# Nanobody mutations against a sand fly acyl-CoA-binding protein homolog

Target, an acyl-CoA-binding protein homolog from Phlebotominae: MSLDEKFNEAAKTAREISDKVTKEEWMEVYALYKQATEGDNYRGRPSMGDIRGKALWQAWFNLIGMDQCEAKEKYITFVEQLCQVHRTNLN

Starting nanobody (both chains are numbered sequentially): QVQLVESGGGLVQAGGSLRLSCAASGNIGSFDSVGWYRQTPGSQRELVATIDYWFDDDAGNTNYVDSVKGRFTISGDNAKNTVYLQMSSLKPEDTAVYYCNLKYRNFEDDSIYNYWGQGTQVTVSS

Co-folded model of the target and the binder:
Amino acid sequence: MSLDEKFNEAAKTAREISDKVTKEEWMEVYALYKQATEGDNYRGRPSMGDIRGKALWQAWFNLIGMDQCEAKEKYITFVEQLCQVHRTNLN
Amino acid sequence: QVQLVESGGGLVQAGGSLRLSCAASGNIGSFDSVGWYRQTPGSQRELVATIDYWFDDDAGNTNYVDSVKGRFTISGDNAKNTVYLQMSSLKPEDTAVYYCNLKYRNFEDDSIYNYWGQGTQVTVSS
Repeated sequence: MSLDEKFNEAAKTAREISDKVTKEEWMEVYALYKQATEGDNYRGRPSMGDIRGKALWQAWFNLIGMDQCEAKEKYITFVEQLCQVHRTNLN
Repeated sequence: QVQLVESGGGLVQAGGSLRLSCAASGNIGSFDSVGWYRQTPGSQRELVATIDYWFDDDAGNTNYVDSVKGRFTISGDNAKNTVYLQMSSLKPEDTAVYYCNLKYRNFEDDSIYNYWGQGTQVTVSS
């Protein structure tokens, strides 16, 4: 499978387990996805009262400079890791 | 806090169409997932269709159970806080109570809130 095909499969998997991951895990999945698909975060910082938006914005911002192909590879690896953890926790 | 009201159910002959609506009464911001589930007596609720806004909320990513693909279409109107399920080519096996569902991850307590409507009956006669 190509890198893009693997990335798209990983994104499907992430959606399927989204309600089983922690907030911190979700922030990393989100940040790597945005870095992989849009590159560096140049969007304006969300307002102070938007706790969720700020957390997600900051997680993506922290990846500034990461190459989009590298972000795809890291995304795939991380989602596979999450599947291992949550498959083990599901009986 | 969030109330969901389904409408549009009823009795229809096989091959017919119905459009279900689910109006949200509260303002909870963007949801992570909106969708429709259905249930027959003695069974668990099954997913029918969802729109996932997990990564980017412009278009959403739609998912359907195989048995409704090509016949049902889920859509949302964020201006009206309403989710729709357009059902076409209805079959007797589509008979069920249909429930609207909205999901939201709360970052303050790291929980997933699930909001459910009261359900609307869809009955498809042969």

All structures and binding outcomes described here were computed rather than measured.

## Trial 1: F107D and D110Y

F107D and D110Y, in the binder's CDR3, reduced predicted binding. Neither the starting nanobody nor the variant had a reliably modelled position on the target, so contacts could not explain the difference.

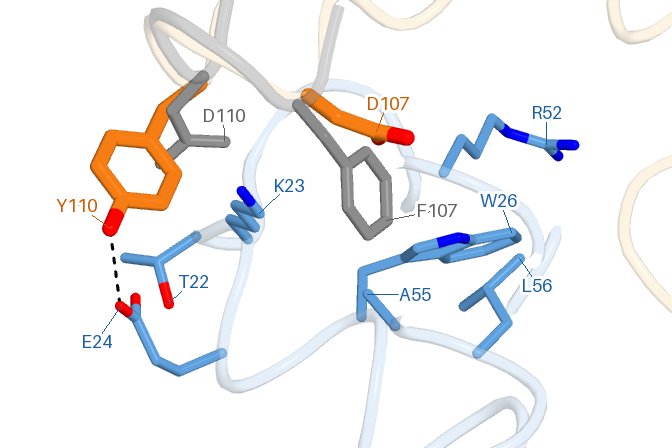
F107D and D110Y near target Lys23, Glu24 and Arg52, with old side chains gray, new ones orange and target residues blue. These views use one predicted model apiece and draw its polar contacts as dashes; some don't hold up in repeat predictions, and the text doesn't count them.

## Trial 2: F55Y and D56Q

The CDR2 mutations F55Y and D56Q were expected to hurt. They added a hydroxyl and removed a negative charge, but the binder's placement remained uncertain.

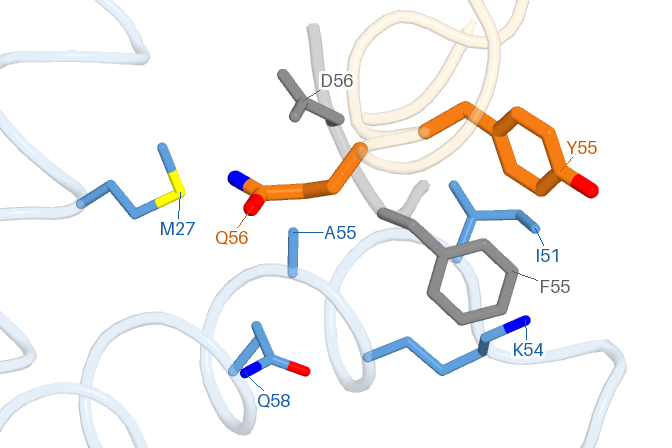
F55Y and D56Q near target Met27, Ile51 and Ala55, with the old binder laid onto the new pose.

## Trial 3: D52I and W54E

With D52I and W54E, the modelled interface deteriorated. Replacing an acid with a hydrophobe and an aromatic ring with an acid left CDR2 without dependable contacts.

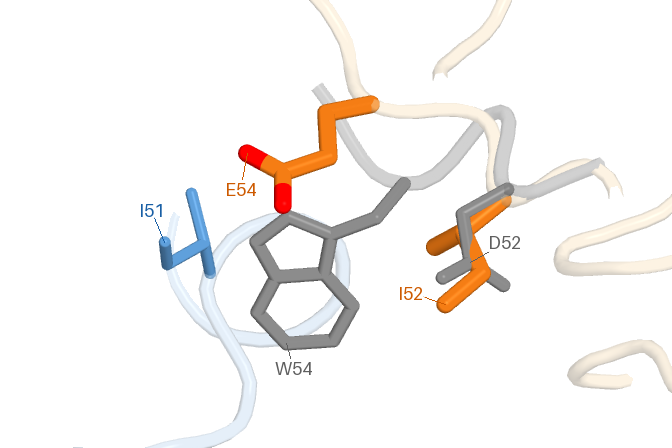
D52I and W54E near target Ile51, with the old binder laid onto the new pose.

## Trial 4: D32L and R105K

D32L in CDR1 and R105K in CDR3 were predicted to diminish binding. The first removed a charge and the second conserved one; no credible binding mode emerged.

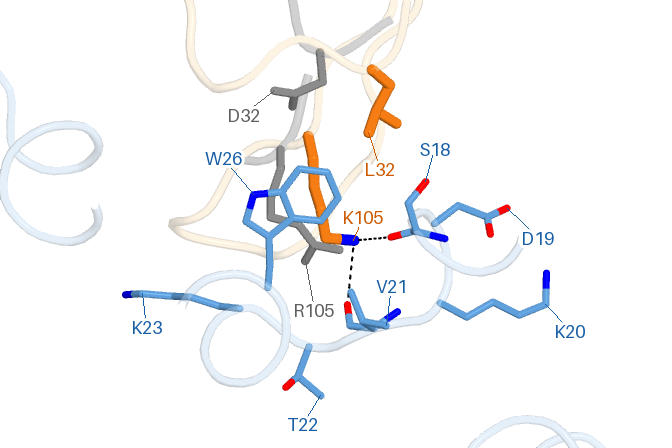
D32L and R105K with target Ser18 through Lys23 and Trp26.

## Trial 5: Y104W and D110E

Predicted binding fell with Y104W and D110E. Both enlarged a CDR3 side chain while preserving its character, and the complex stayed poorly defined.

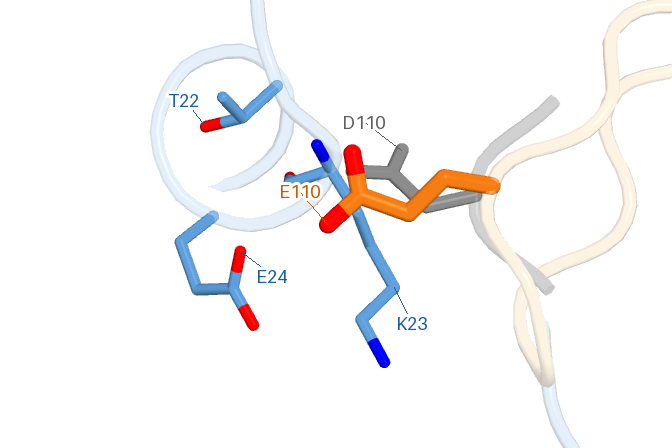
D110E beside target Thr22, Lys23 and Glu24.

## Trial 6: D56E and R105E

D56E and R105E were also expected to hurt. Lengthening a CDR2 acid and reversing a CDR3 charge gave no trustworthy contacts to interpret.

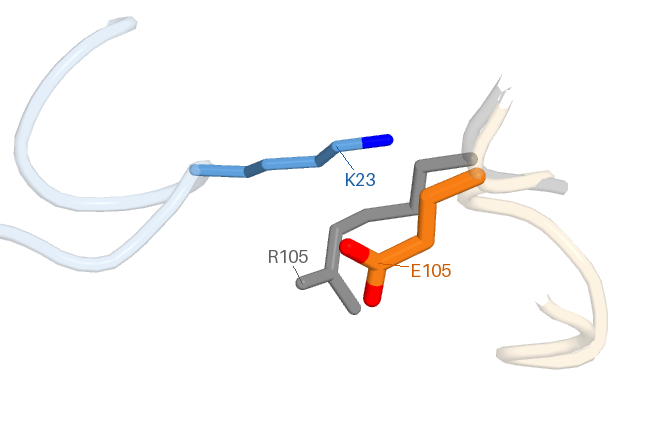
R105E near target Lys23, with the old binder laid onto the new pose.

## Trial 7: F107T and E108R

F107T and E108R lowered predicted binding. CDR3 lost a ring and had a charge reversed, again without a settled placement. The starting nanobody remained the parent sequence.

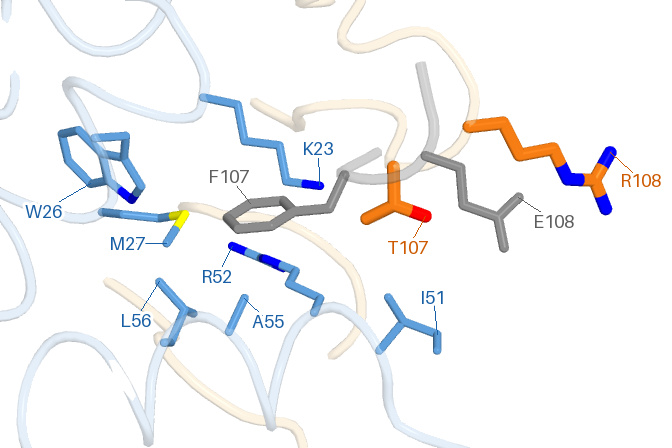
F107T and E108R near target Lys23, Met27, Ile51 and Arg52.

## Trial 8: W54L and F55Y

With W54L and F55Y in CDR2, the modelled interface improved greatly, and the variant became the parent sequence. The binder now had a defined position against the target's helices. Its Leu54 packed against target Arg15, Ser18 and Trp26. Its Tyr55 lay among target Arg15, Trp26, Val29, Tyr30 and Tyr33, with a hydrogen bond to Tyr75 and a backbone hydrogen bond with Lys34.

Tyrosine plausibly suited this aromatic pocket by offering both a ring and a hydroxyl, while the smaller leucine may have fitted where tryptophan could not. Neither mutation was tested alone, and F55Y had not sufficed alongside Trp54 and Gln56 in trial 2.

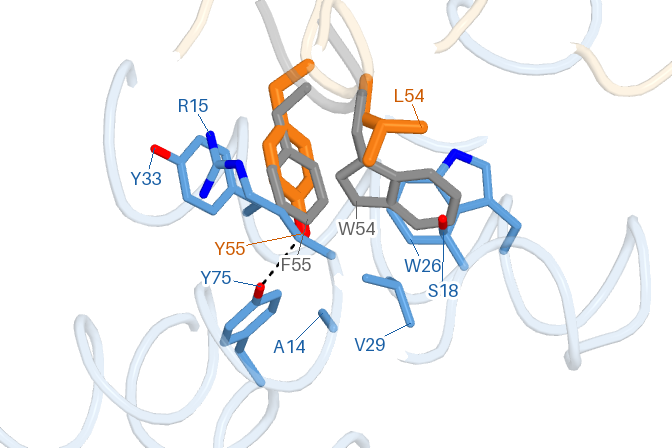
W54L and F55Y among target Arg15, Ser18, Trp26, Val29, Tyr33 and Tyr75.

## Trial 9: D52I and R105Y

D52I (CDR2) and R105Y (CDR3) were predicted to diminish binding sharply. In the parent sequence, binder Asp52 formed a salt bridge with target Arg15. Binder Arg105 hydrogen-bonded to the backbone of target Ser18 and the loop residue Val21, and packed against Lys23. The variant could no longer be placed reliably, perhaps because isoleucine cannot pair with a charge and tyrosine lacks arginine's array of hydrogen-bond donors.

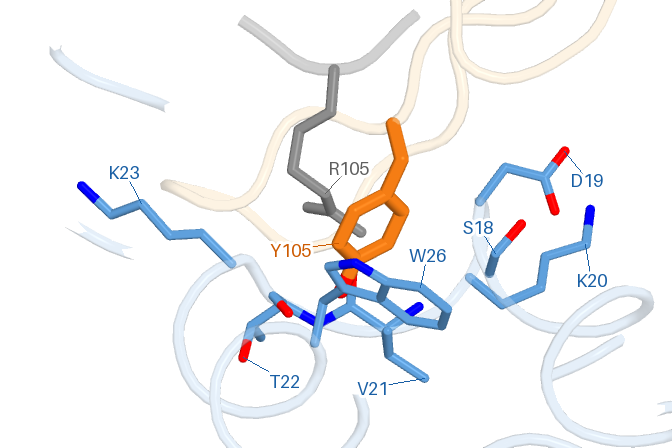
R105Y near target Ser18, Val21 and Lys23, with the variant laid onto the earlier design's pose.

## Trial 10: Y104Q and D109T

Y104Q and D109T left predicted binding essentially unchanged, and the parent sequence was retained. Neither CDR3 position touched the target consistently before or after mutation. Elsewhere, binder Asp32 lost its salt bridge with target Arg52, suggesting that this pairing was dispensable.

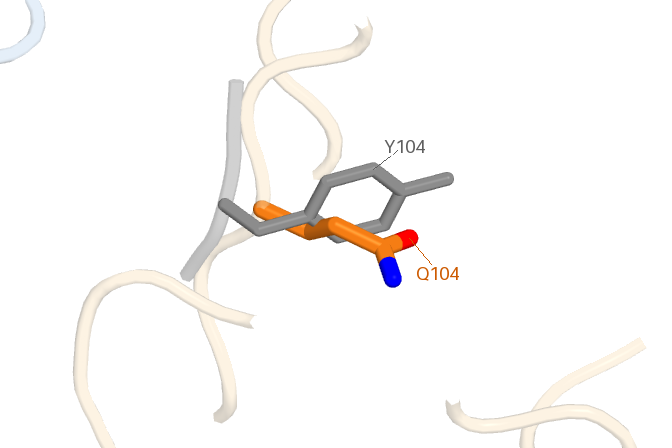
Y104Q, with no target residue close enough to be drawn.

## Trial 11: E108L and D110E

The modelled interface deteriorated markedly with E108L and D110E in CDR3. Binder Glu108 had rested against target Ile51, a contact that leucine did not maintain despite being hydrophobic. Binder Asp110 had hydrogen-bonded to the backbone of target Lys23. The longer Glu110 still packed against Lys23 but lost that bond, and stayed close to the like charge of target Glu24. Binder Arg105 also lost its packing on Lys23, suggesting a wider disturbance of the loop.

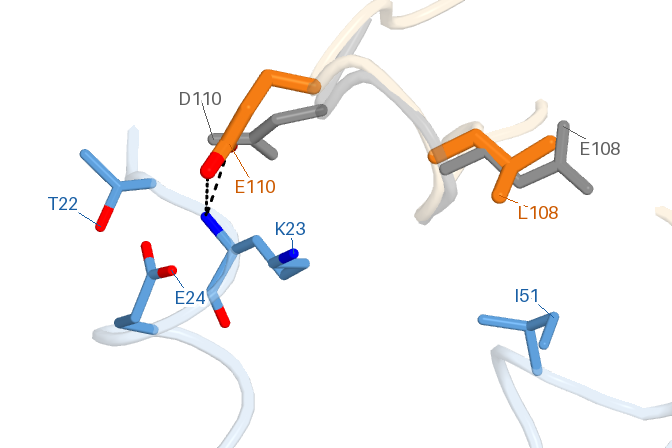
E108L and D110E with target Thr22, Lys23, Glu24 and Ile51.

## Trial 12: D32N and D56A

D32N and D56A were expected to hurt severely. Both binder aspartates, in CDR1 and CDR2 respectively, had formed salt bridges with target Arg52, and Asp56 had also packed against and hydrogen-bonded to target Tyr30. With both charges removed, the binding mode became uncertain. Trial 10 had tolerated loss of the Asp32 bridge, which cast more suspicion on D56A without isolating it.

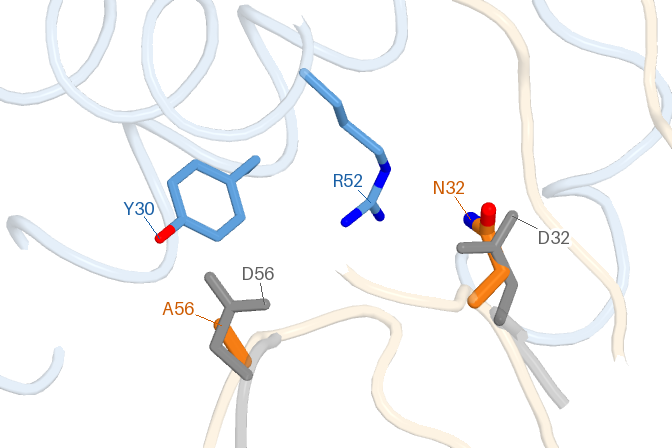
D32N and D56A with target Tyr30 and Arg52.

## Trial 13: D56V and R105S

Predicted binding dropped steeply with D56V and R105S, and the complex lost its defined arrangement. Valine could not reproduce the polar bonds of binder Asp56 to target Tyr30 and Arg52. Serine was probably too short to reach the target backbone at Ser18 and Val21 as Arg105 had.

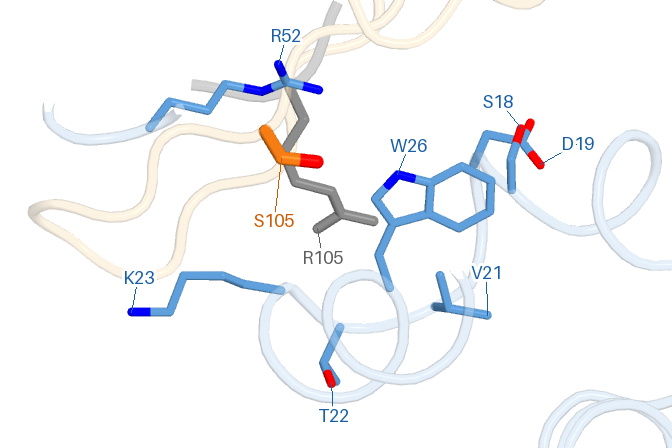
R105S near target Ser18, Val21 and Lys23.

## Trial 14: D56Q and K103R

D56Q and K103R greatly reduced predicted binding. In CDR3, Arg103 kept the salt bridge that Lys103 had made with target Asp19 and added a hydrogen bond to Ser18. Binder Ser30 gained a backbone hydrogen bond with target Arg52.

However, binder Gln56 held none of the aspartate's contacts, and neighboring Tyr55 lost its packing on target Arg15 and its bond with Lys34. Loosening of CDR2 probably outweighed the gains.

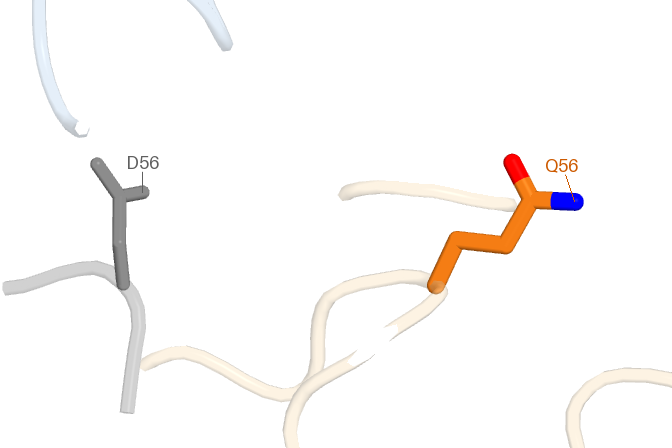
D56Q, with the old binder laid onto the new pose and no target residue close enough to be drawn.

## Trial 15: D56L and R105Q

D56L and R105Q were predicted to diminish binding substantially. As in trial 13, the binder lost both the acid facing target Arg52 and the arginine facing the Ser18 and Val21 backbone, and its position became unreliable. Larger neutral replacements thus did not rescue the pair.

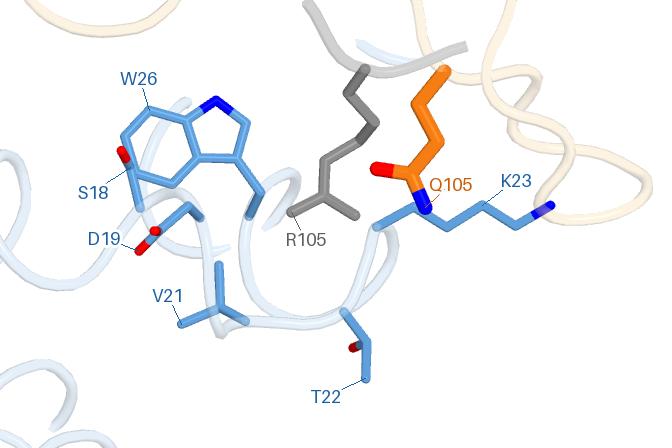
R105Q near target Ser18, Val21 and Lys23.

## Trial 16: Y104Q and S111I

Y104Q and S111I in CDR3 were predicted to boost binding, and both were kept. Neither original residue had contacted the target consistently. Binder Gln104 only grazed target Arg52, and Ile111 made no persistent contact, so direct interactions did not explain the gain. Y104Q had been neutral alongside D109T, leaving S111I or the combination as a possible cause, perhaps through loop shape.

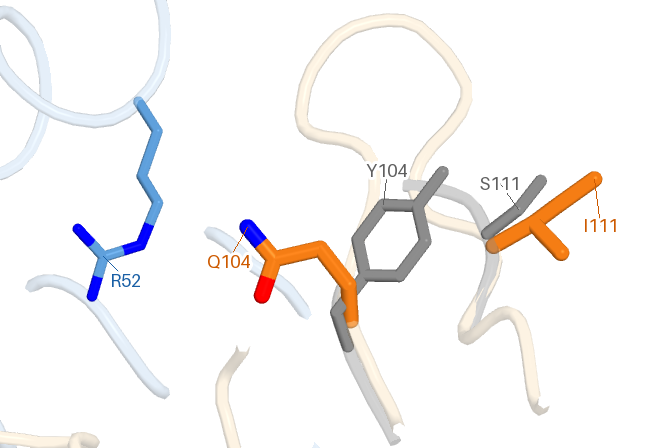
Y104Q and S111I with target Arg52.

## Final design and target preferences

The best design carried W54L, F55Y, Y104Q and S111I. Its predicted binding was far better than that of the starting nanobody, although the modelled interface was only moderately certain.

Final sequence: QVQLVESGGGLVQAGGSLRLSCAASGNIGSFDSVGWYRQTPGSQRELVATIDYLYDDDAGNTNYVDSVKGRFTISGDNAKNTVYLQMSSLKPEDTAVYYCNLKQRNFEDDIIYNYWGQGTQVTVSS

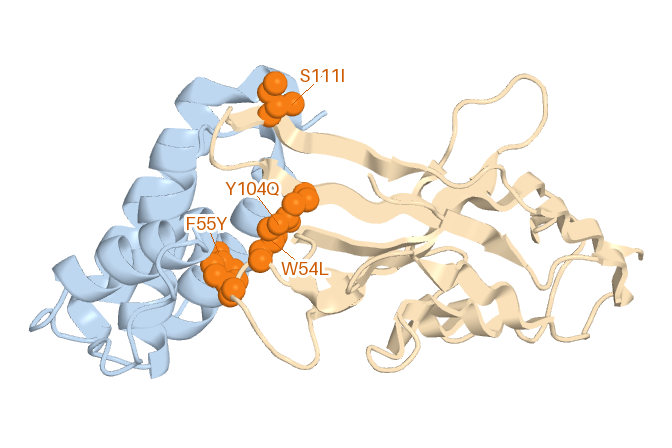
The final complex, with the target pale blue, the binder pale orange and side chains that differ from the start as orange spheres.

Because mutations were paired, individual preferences remain inferences. In the binder's CDR2, the predictions favored a medium-sized hydrophobe, Leu54, against target Trp26 and a hydroxyl-bearing ring, Tyr55, reaching target Tyr75. Flanking acids, binder Asp52 and Asp56, matched target Arg15 and Arg52, respectively.

In CDR3, they favored a positive residue at 103 opposite target Asp19, Arg105 for the backbone of target Ser18 and Val21, and the short Asp110 for the backbone of target Lys23. Binder Phe107 supplied an aromatic surface against target Lys23, Met27, Arg52, Ala55 and Leu56, while binder Glu108 and Ile112 packed against target Ile51 and Asp19, respectively.

The predictions argued against neutralizing binder Asp52 or Asp56, replacing Arg105, or combining E108L with D110E. Peripheral binder positions 104, 109 and 111 appeared to offer more room for change.